Designing a nanobody against an Lrp/AsnC family regulator

A surface crowded with charged side chains poses a chemical problem: those groups are well solvated, and a binder that covers them has to compensate for the water it displaces. The site considered here, on an Lrp/AsnC family transcriptional regulator from Aggregatibacter actinomycetemcomitans, spanned helices and loops in which acidic residues mingled with basic and hydrophobic ones. The structures and binding outcomes below were all computed, with no experimental measurement behind them.

Target sequence: VRFIQVFADSIIPNFYVVYFLYWKDQHALHPKKLNCNLLVYVQGTFFEEDPELKERFIFEVKLIPQITECHLMAGSYDFILKMWVSDLEEFNSIKNKYLTKDIGIKTLKSEVSLKTVKSTTELPL

Starting nanobody (VHH): QVQLQESGGGLVQAGGSLRLSCAASGSPVSKRIITWYRQAPGKQREWVATMYKSGKPVYASSVEGRFTLSRDNAKNTVYLQMNSLKPEDTAVYYCNLFRDLRDYWGQGTQVTVSS

This is the structural model for those sequences.
Amino acid sequence: VRFIQVFADSIIPNFYVVYFLYWKDQHALHPKKLNCNLLVYVQGTFFEEDPELKERFIFEVKLIPQITECHLMAGSYDFILKMWVSDLEEFNSIKNKYLTKDIGIKTLKSEVSLKTVKSTTELPL
Amino acid sequence: QVQLQESGGGLVQAGGSLRLSCAASGSPVSKRIITWYRQAPGKQREWVATMYKSGKPVYASSVEGRFTLSRDNAKNTVYLQMNSLKPEDTAVYYCNLFRDLRDYWGQGTQVTVSS
Repeated sequence: VRFIQVFADSIIPNFYVVYFLYWKDQHALHPKKLNCNLLVYVQGTFFEEDPELKERFIFEVKLIPQITECHLMAGSYDFILKMWVSDLEEFNSIKNKYLTKDIGIKTLKSEVSLKTVKSTTELPL
Repeated sequence: QVQLQESGGGLVQAGGSLRLSCAASGSPVSKRIITWYRQAPGKQREWVATMYKSGKPVYASSVEGRFTLSRDNAKNTVYLQMNSLKPEDTAVYYCNLFRDLRDYWGQGTQVTVSS
């Protein structure tokens, strides 16, 4: 993301950033087709309550295809991520590259799903 | 527009000290998150320290206890006091200001620590 920001600052219009985000949305695929064998839930906290910090976090999270859900939370942690990765090496790579203290993340707690017992997008009526 | 200028870099022997300055224009530093990064040749850019709007400093583990952030709102400047410098601290140090989903960068200041 910072690479894209630097590129945009070189007098090239921001439509490359918009096109990149559009391309990523079009390539959202089923976990099996992406060799996504590991489901990880990540809870985290921020160093400070700050709207700009949250906006930065939201922007960065939206660019990471392995993060399929992100919620800002009330309570003991500030956010939760749902991540699909091929293995723990990929998970650690994403964590170390994108989920860092320089974007304001203070703590992370990661939990691997052992078994999906139920998963539905259907809301109860 | 927002502009940042780093200064205070130089050559210093191991164990020495330097104070880097990041002077900002176009935005008060007291209203922004100011971050120091560094980049050694052939390496990825590394986070060093962040000054939050509240004045709270946070440091990378590699520099905690040796580096200190401070802020002078009247001069619109953030300082990085670097003590007990080591050869591995050798890098170009960059100041970053985040505003409106954009990062603003200075041109960097070289710090070289000889053994």

Residues were numbered sequentially along each chain, not by an antibody scheme. Each variant was made from, and compared with, the best binder so far, called the working design.

1. With Y52N in CDR2, predicted binding weakened sharply. The tyrosine had rested against target F47, E48 and L53, whereas the variant could not be placed reliably on the target. Asparagine was probably too small and polar to cover this partly hydrophobic patch, and Y52 stayed.

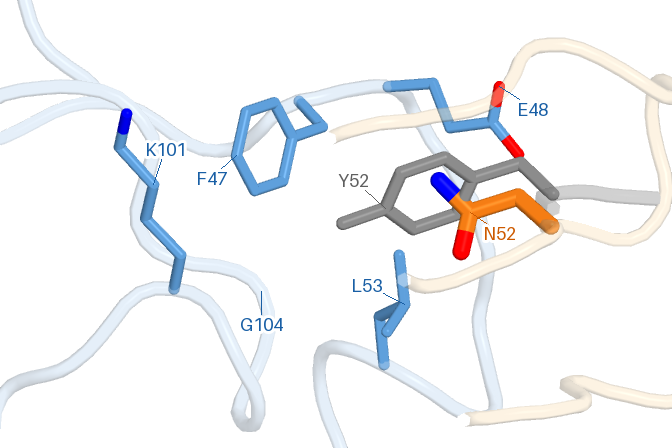
Y52N beside target F47, E48, L53, K101 and G104, with the old side chain gray, the new one orange and target residues blue. The close-ups each come from a single predicted structure, whose polar contacts are dashed; the text goes by what most predictions agree on, which may be fewer bonds.

2. Owing to L101H in CDR3, the modelled complex weakened. Leucine had touched both E55 and F59 on a target helix, but histidine kept only E55. The loss of nonpolar contact with the phenyl ring was a plausible cause, and the mutation was dropped.

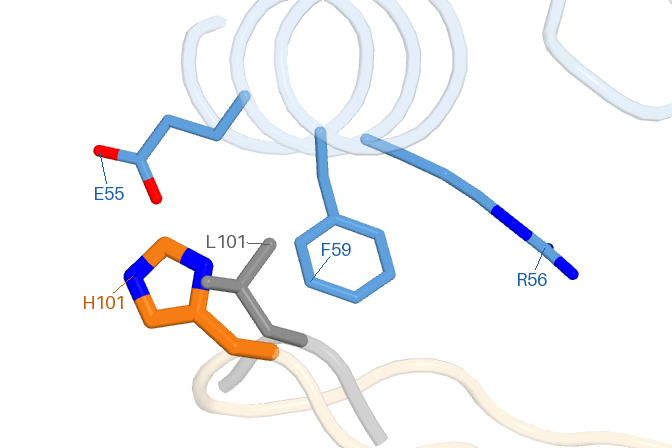
L101H with target E55, R56 and F59.

3. Computed against the working design, K53Y in CDR2 was strongly negative for binding. The lysine had lain along target D50 and formed salt bridges with D50 and E52. Tyrosine offered no positive charge to these carboxylates, which may explain why no credible binding mode emerged. Lysine was retained.

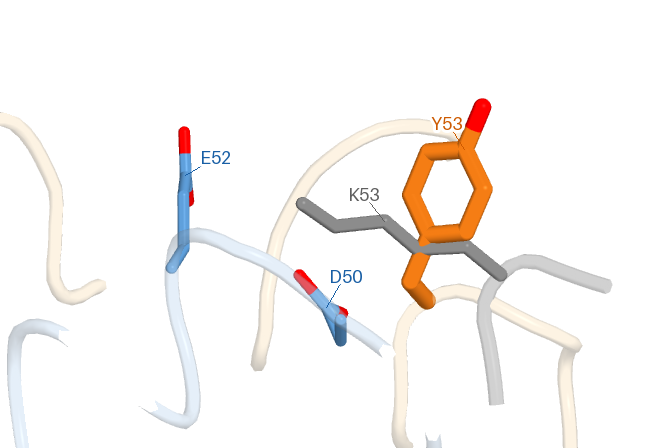
K53Y with target D50 and E52.

4. Introduced into the working design, F98P in CDR3 produced a large predicted loss in binding and was discarded. The phenyl ring had leaned on target R56, while the proline variant had no dependable placement. Proline both removed the ring and constrained the backbone at the base of the loop, and either could have mattered.

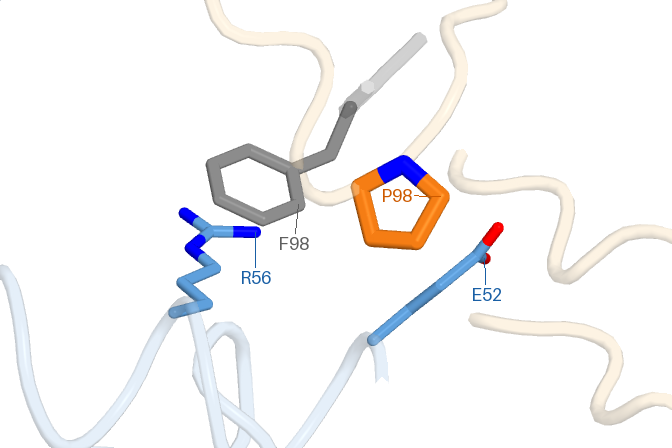
F98P with target E52 and R56.

5. Predicted affinity after R102K in CDR3 stood about level with that of the working design. Neither side chain made lasting contact with the target, so an exchange that preserved the charge presumably had little to disturb. The working design kept R102.

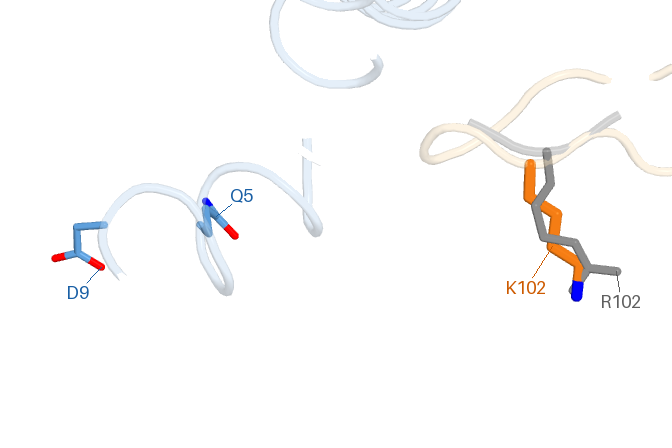
R102K with target Q5 and D9.

6. In the K53L variant, modelled recognition of the target was far poorer than in the working design, and the mutation was rejected. Leucine could mimic the hydrocarbon stem of lysine but not its salt bridges to target D50 and E52. Like tyrosine, it left the binding mode unresolved, suggesting that this position needed its charge.

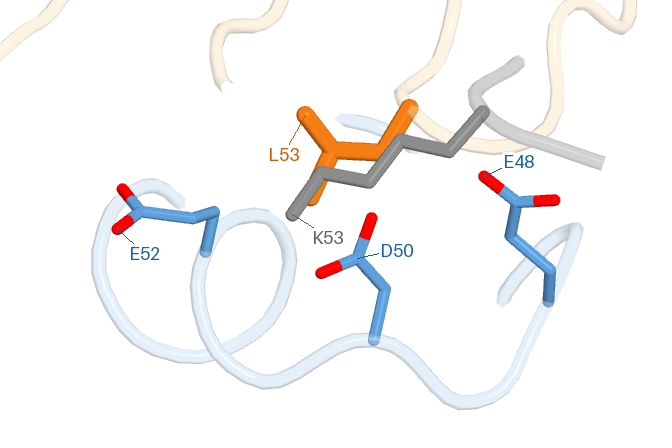
K53L with target E48, D50 and E52.

7. With Y52K and F98M together, predicted binding fell steeply, and neither was kept. The binder gave up the CDR2 ring that met target F47, E48 and L53 and the CDR3 ring that met R56. No trustworthy complex resulted, and the damage could not be apportioned between the mutations.

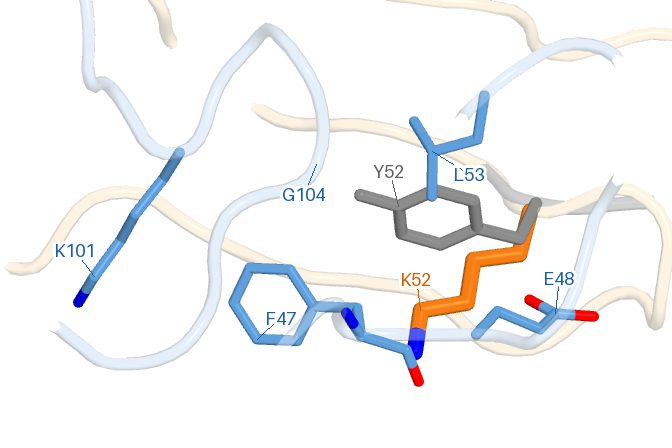
Y52K, with the variant laid onto the earlier design's pose, beside target F47, E48, L53, K101 and G104.

8. Owing to the CDR3 pair L101E and R102L, the computed complex weakened, so both were set aside. Glutamate still reached target F59, but put a negative charge near E55, against which leucine had simply packed. Binder D100 also exchanged its proximity to target E52 for E55, and binder K53 gained packing against E52. Repulsion was a likely cost, although removing the positive charge at position 102, still without a stable target contact, might have contributed.

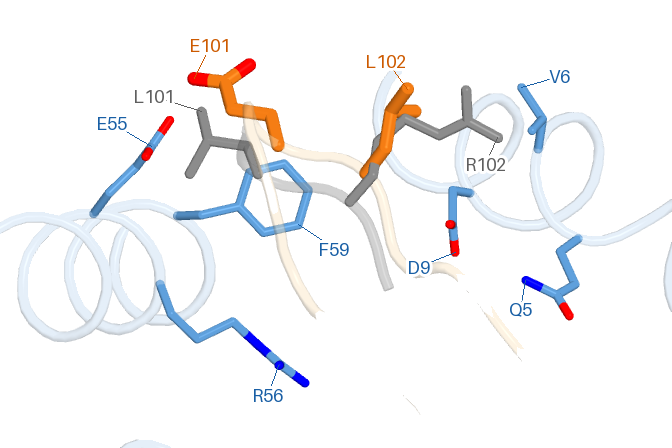
L101E and R102L with target Q5, V6, D9, E55, R56 and F59.

9. Computed against the working design, S54H in CDR2 was positive for binding and was carried forward. Serine had hydrogen-bonded to target E48; histidine packed against it and made a backbone hydrogen bond, as now did binder K53 and G55. Binder I33 gained contact with target D50, and binder D100 no longer sat near target E52, although framework Y37 lost its hydrogen bond to target D102. The gain seemed to reflect better seating of the whole CDR2 turn.

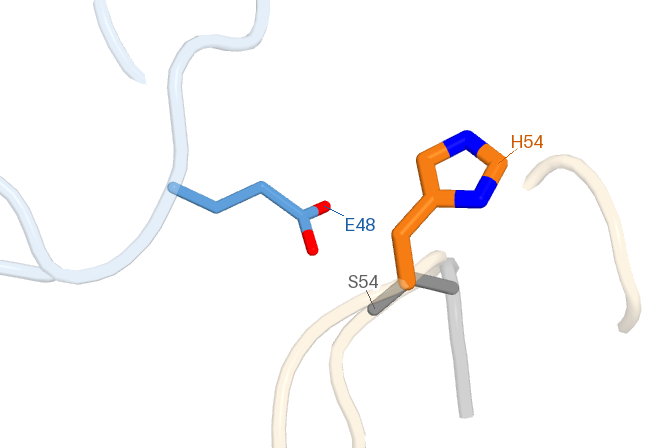
S54H with target E48.

10. Introduced into this new working design, Y52L produced a large loss in predicted binding. The tyrosine had covered target F47 and E48, and with leucine the nanobody found no convincing position. Hydrophobicity alone was apparently no substitute for a broad, flat ring, and Y52 remained.

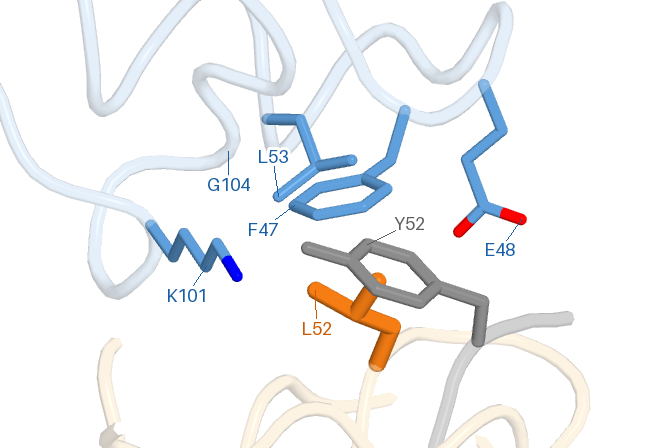
Y52L with target F47, E48, L53, K101 and G104.

11. Predicted affinity after R99K in CDR3 stood far below that of the working design, so arginine was kept. Both residues only grazed target E52. Binder I33 lost its contact with target D50, but binder Y37 regained its hydrogen bond to D102, and binder Y52 reached target G104 and the backbone of K101. These contacts did not explain so large a loss.

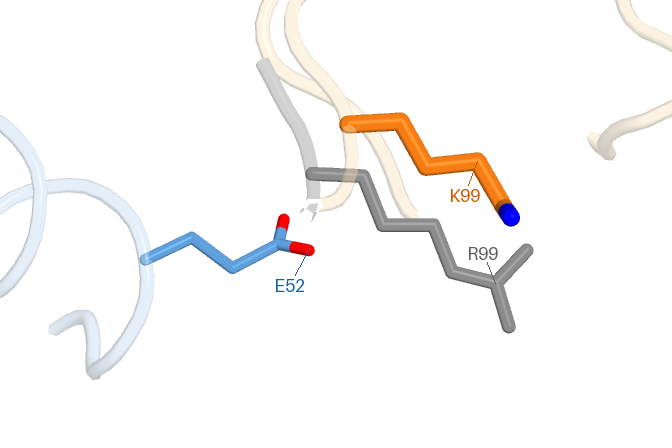
R99K with target E52.

12. In the L101P variant, computed recognition of the target was much poorer, and the working design was unchanged. Leucine had sat against target F59, but the variant's placement was too uncertain to assign contacts. Proline probably shortened the reach of this position and may also have distorted CDR3.

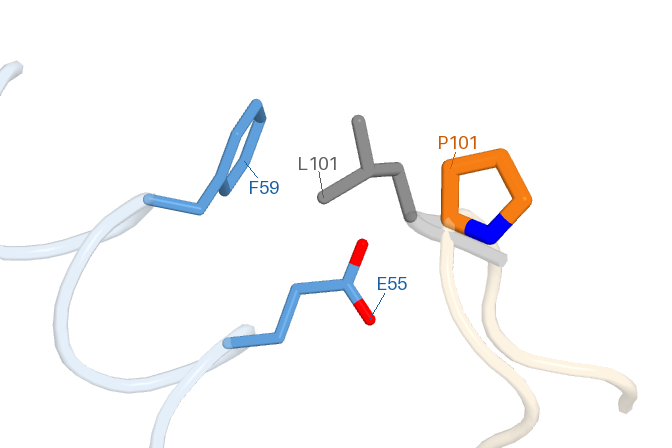
L101P, with the variant laid onto the earlier design's pose, beside target E55 and F59.

13. With R32Y in CDR1, predicted binding weakened greatly. Arginine had formed a salt bridge with target E52, and the tyrosine variant gave no well-defined complex. As at binder position 53, a neutral residue seemed unable to replace a cation facing this acidic patch. R32 was retained.

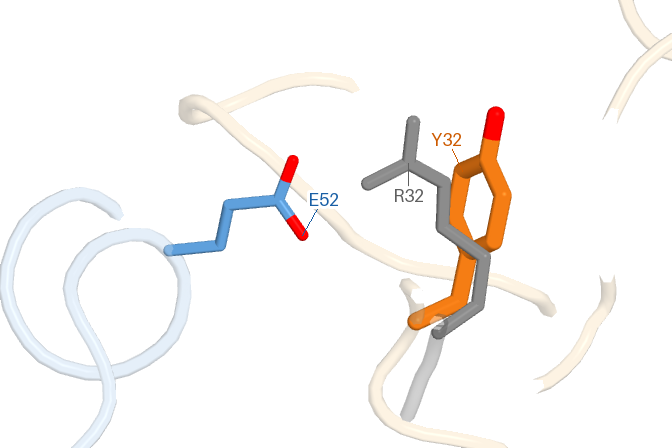
R32Y, with the variant laid onto the earlier design's pose, beside target E52.

14. Owing to K56L in CDR2 and L101Y in CDR3, the modelled complex strengthened, and both entered the working design. Tyrosine spanned target E55 and F59, where leucine had by then touched only F59. Binder R32 added packing against target E52, and binder F98 against F59. Position 56 had no persistent target contact before or after, but neither mutation was tested alone, so the credit belonged to the pair.

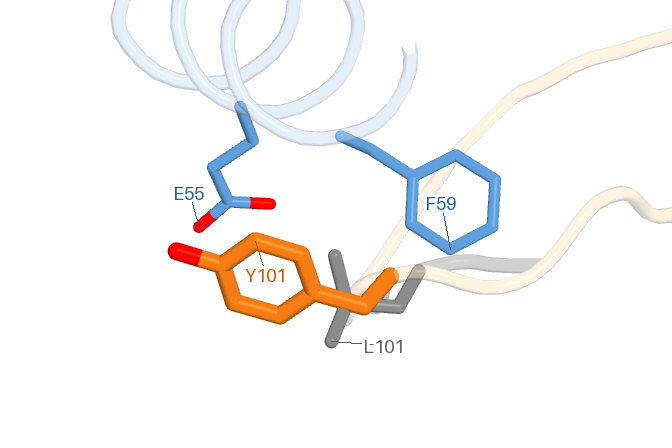
L101Y with target E55 and F59.

15. Computed against the working design, I33T in CDR1 with Y52F in CDR2 was negative for binding, and neither was adopted. Threonine held on to target L53 but lost D50. Phenylalanine preserved the contacts with target F47, E48 and L53 and added G104, consistent with a ring suiting that patch. Elsewhere, binder N96 gained a hydrogen bond to target R56, binder D103 approached the like-charged E60, and binder H54 stopped packing against E48. Either mutation could have caused the decline.

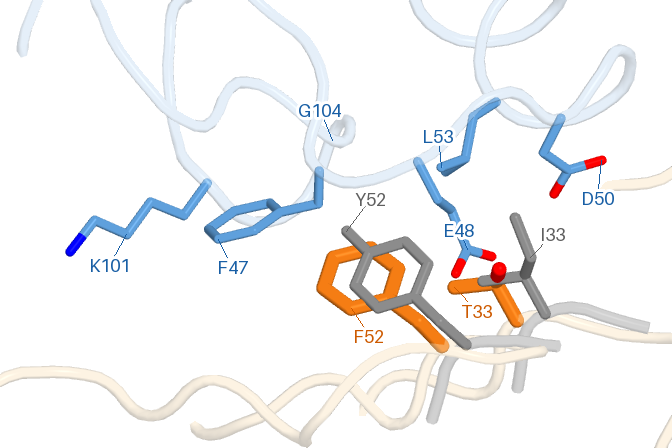
Y52F and I33T with target F47, E48, D50, L53, K101 and G104.

16. Introduced into the working design, D103Y in CDR3 produced a predicted gain in binding and was kept. Aspartate had made a salt bridge with target R56. Tyrosine instead hydrogen-bonded to R56 and E60 and lay against R56 and F59, while binder H54 lost its packing on target E48. A neutral ring bearing a hydroxyl probably suited this mixture of basic, acidic and aromatic neighbours better than a carboxylate did.

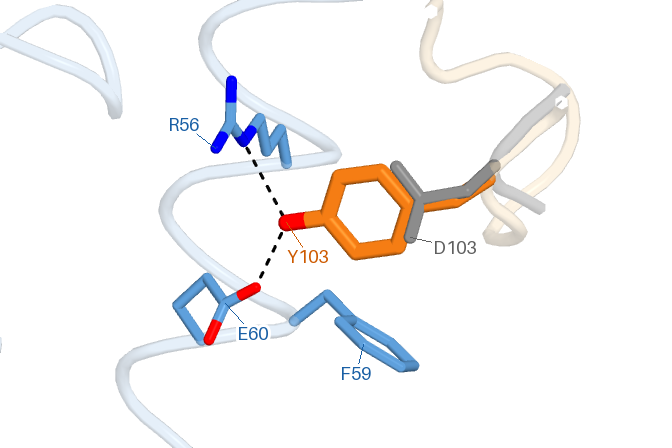
D103Y with target R56, F59 and E60.

17. Expected affinity after F98K stood far below that of the working design. Phenylalanine had nestled against target E55, R56 and F59, and with lysine no reliable arrangement was found. Despite the site's overall acidity, this position probably called for packing, and a cation could have been repelled by R56. F98 stayed.

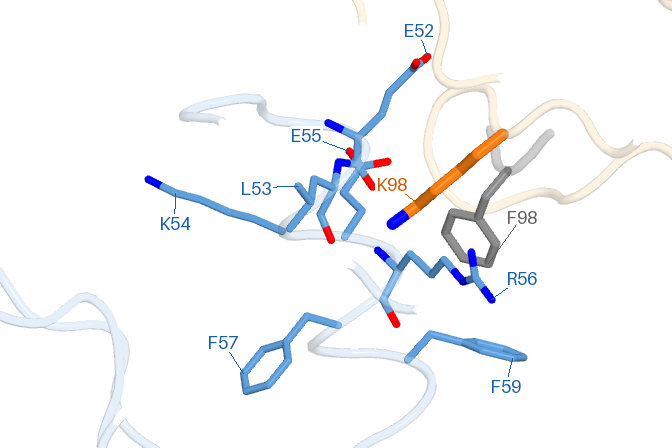
F98K, with the variant laid onto the earlier design's pose, beside target E52, L53, K54, E55, R56, F57 and F59.

18. In the V58T variant, predicted recognition of the target was about equal to that of the working design. Both residues touched target F47 from CDR2, and their similar branched shapes probably made the added hydroxyl tolerable. Valine was left in place.

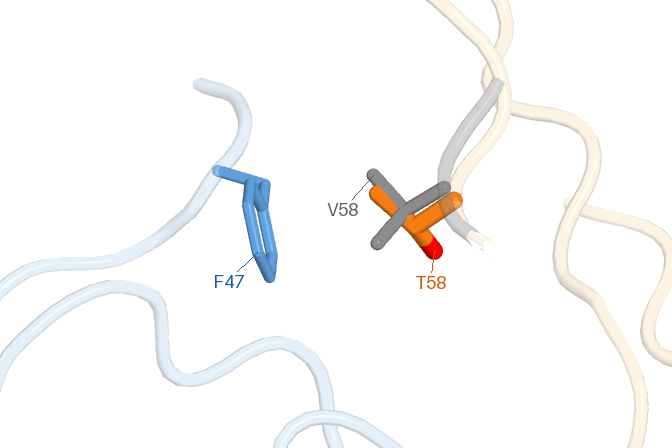
V58T with target F47.

19. With Y103G, predicted binding weakened, and the mutation was not kept. Glycine supplied none of the tyrosine's contacts with target R56, F59 and E60. Binder Y37 also lost its hydrogen bond to target D102, although binder H54 packed against E48 again. The result suggested that tyrosine had contributed contacts of real value to the model, beyond merely removing the original negative charge.

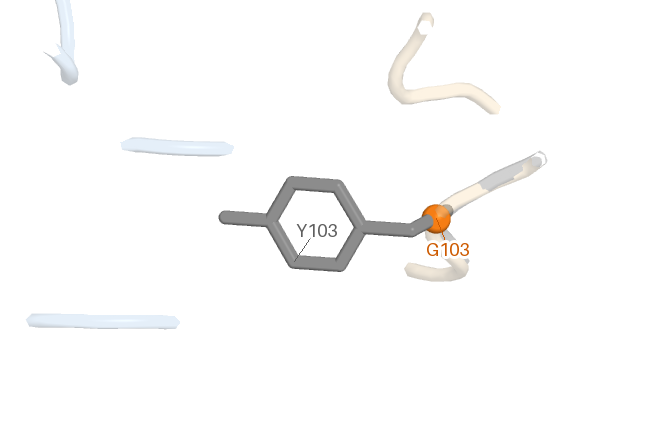
Y103G, with the old binder laid onto the new pose.

The best design overall was variant 16, which carried S54H, K56L, L101Y and D103Y. It was predicted to bind far better than the starting nanobody, and its interface was modelled with confidence.

Final sequence: QVQLQESGGGLVQAGGSLRLSCAASGSPVSKRIITWYRQAPGKQREWVATMYKHGLPVYASSVEGRFTLSRDNAKNTVYLQMNSLKPEDTAVYYCNLFRDYRYYWGQGTQVTVSS

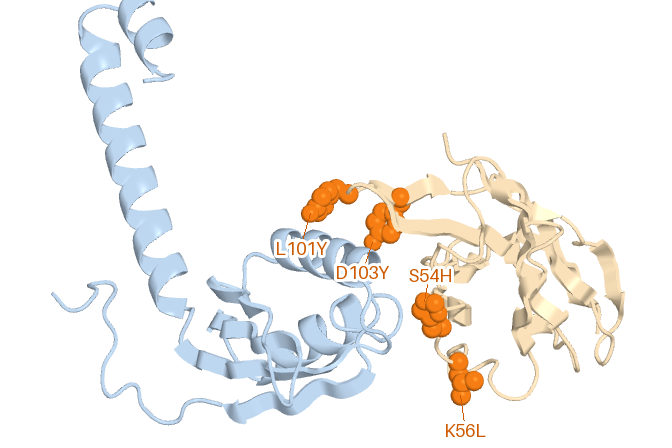
The whole final complex, with the target pale blue, the binder pale orange and the side chains that differ from the start as orange spheres.

Taken together, the predictions favored positive side chains at binder positions 32 and 53, with R32 facing target E52 and K53 facing both D50 and E52. Next to them, they favored an aromatic ring at binder position 52 over target F47, E48 and L53, and histidine at 54, with which the CDR2 turn made backbone hydrogen bonds to E48. Binder I33 and V58 added packing, the latter tolerating threonine. Framework Y37 and W47 met the target loop around D102 but were never varied.

Along the target helix bearing E55, R56, F59 and E60, the predictions favored aromatic side chains in CDR3: F98, Y103 and, with the caveat that it arrived alongside L56, Y101. In the final model, binder F98 and Y103 covered target R56 and F59, while Y101 rested on E55.

The predictions argued against neutralizing binder R32 or K53, removing the rings at 52, 98 or 103, placing proline at 98 or 101, and probably bringing an acid close to target E55. They also favored leaving binder R99 alone, since even a conservative mutation of this marginal contact was computed to be very costly.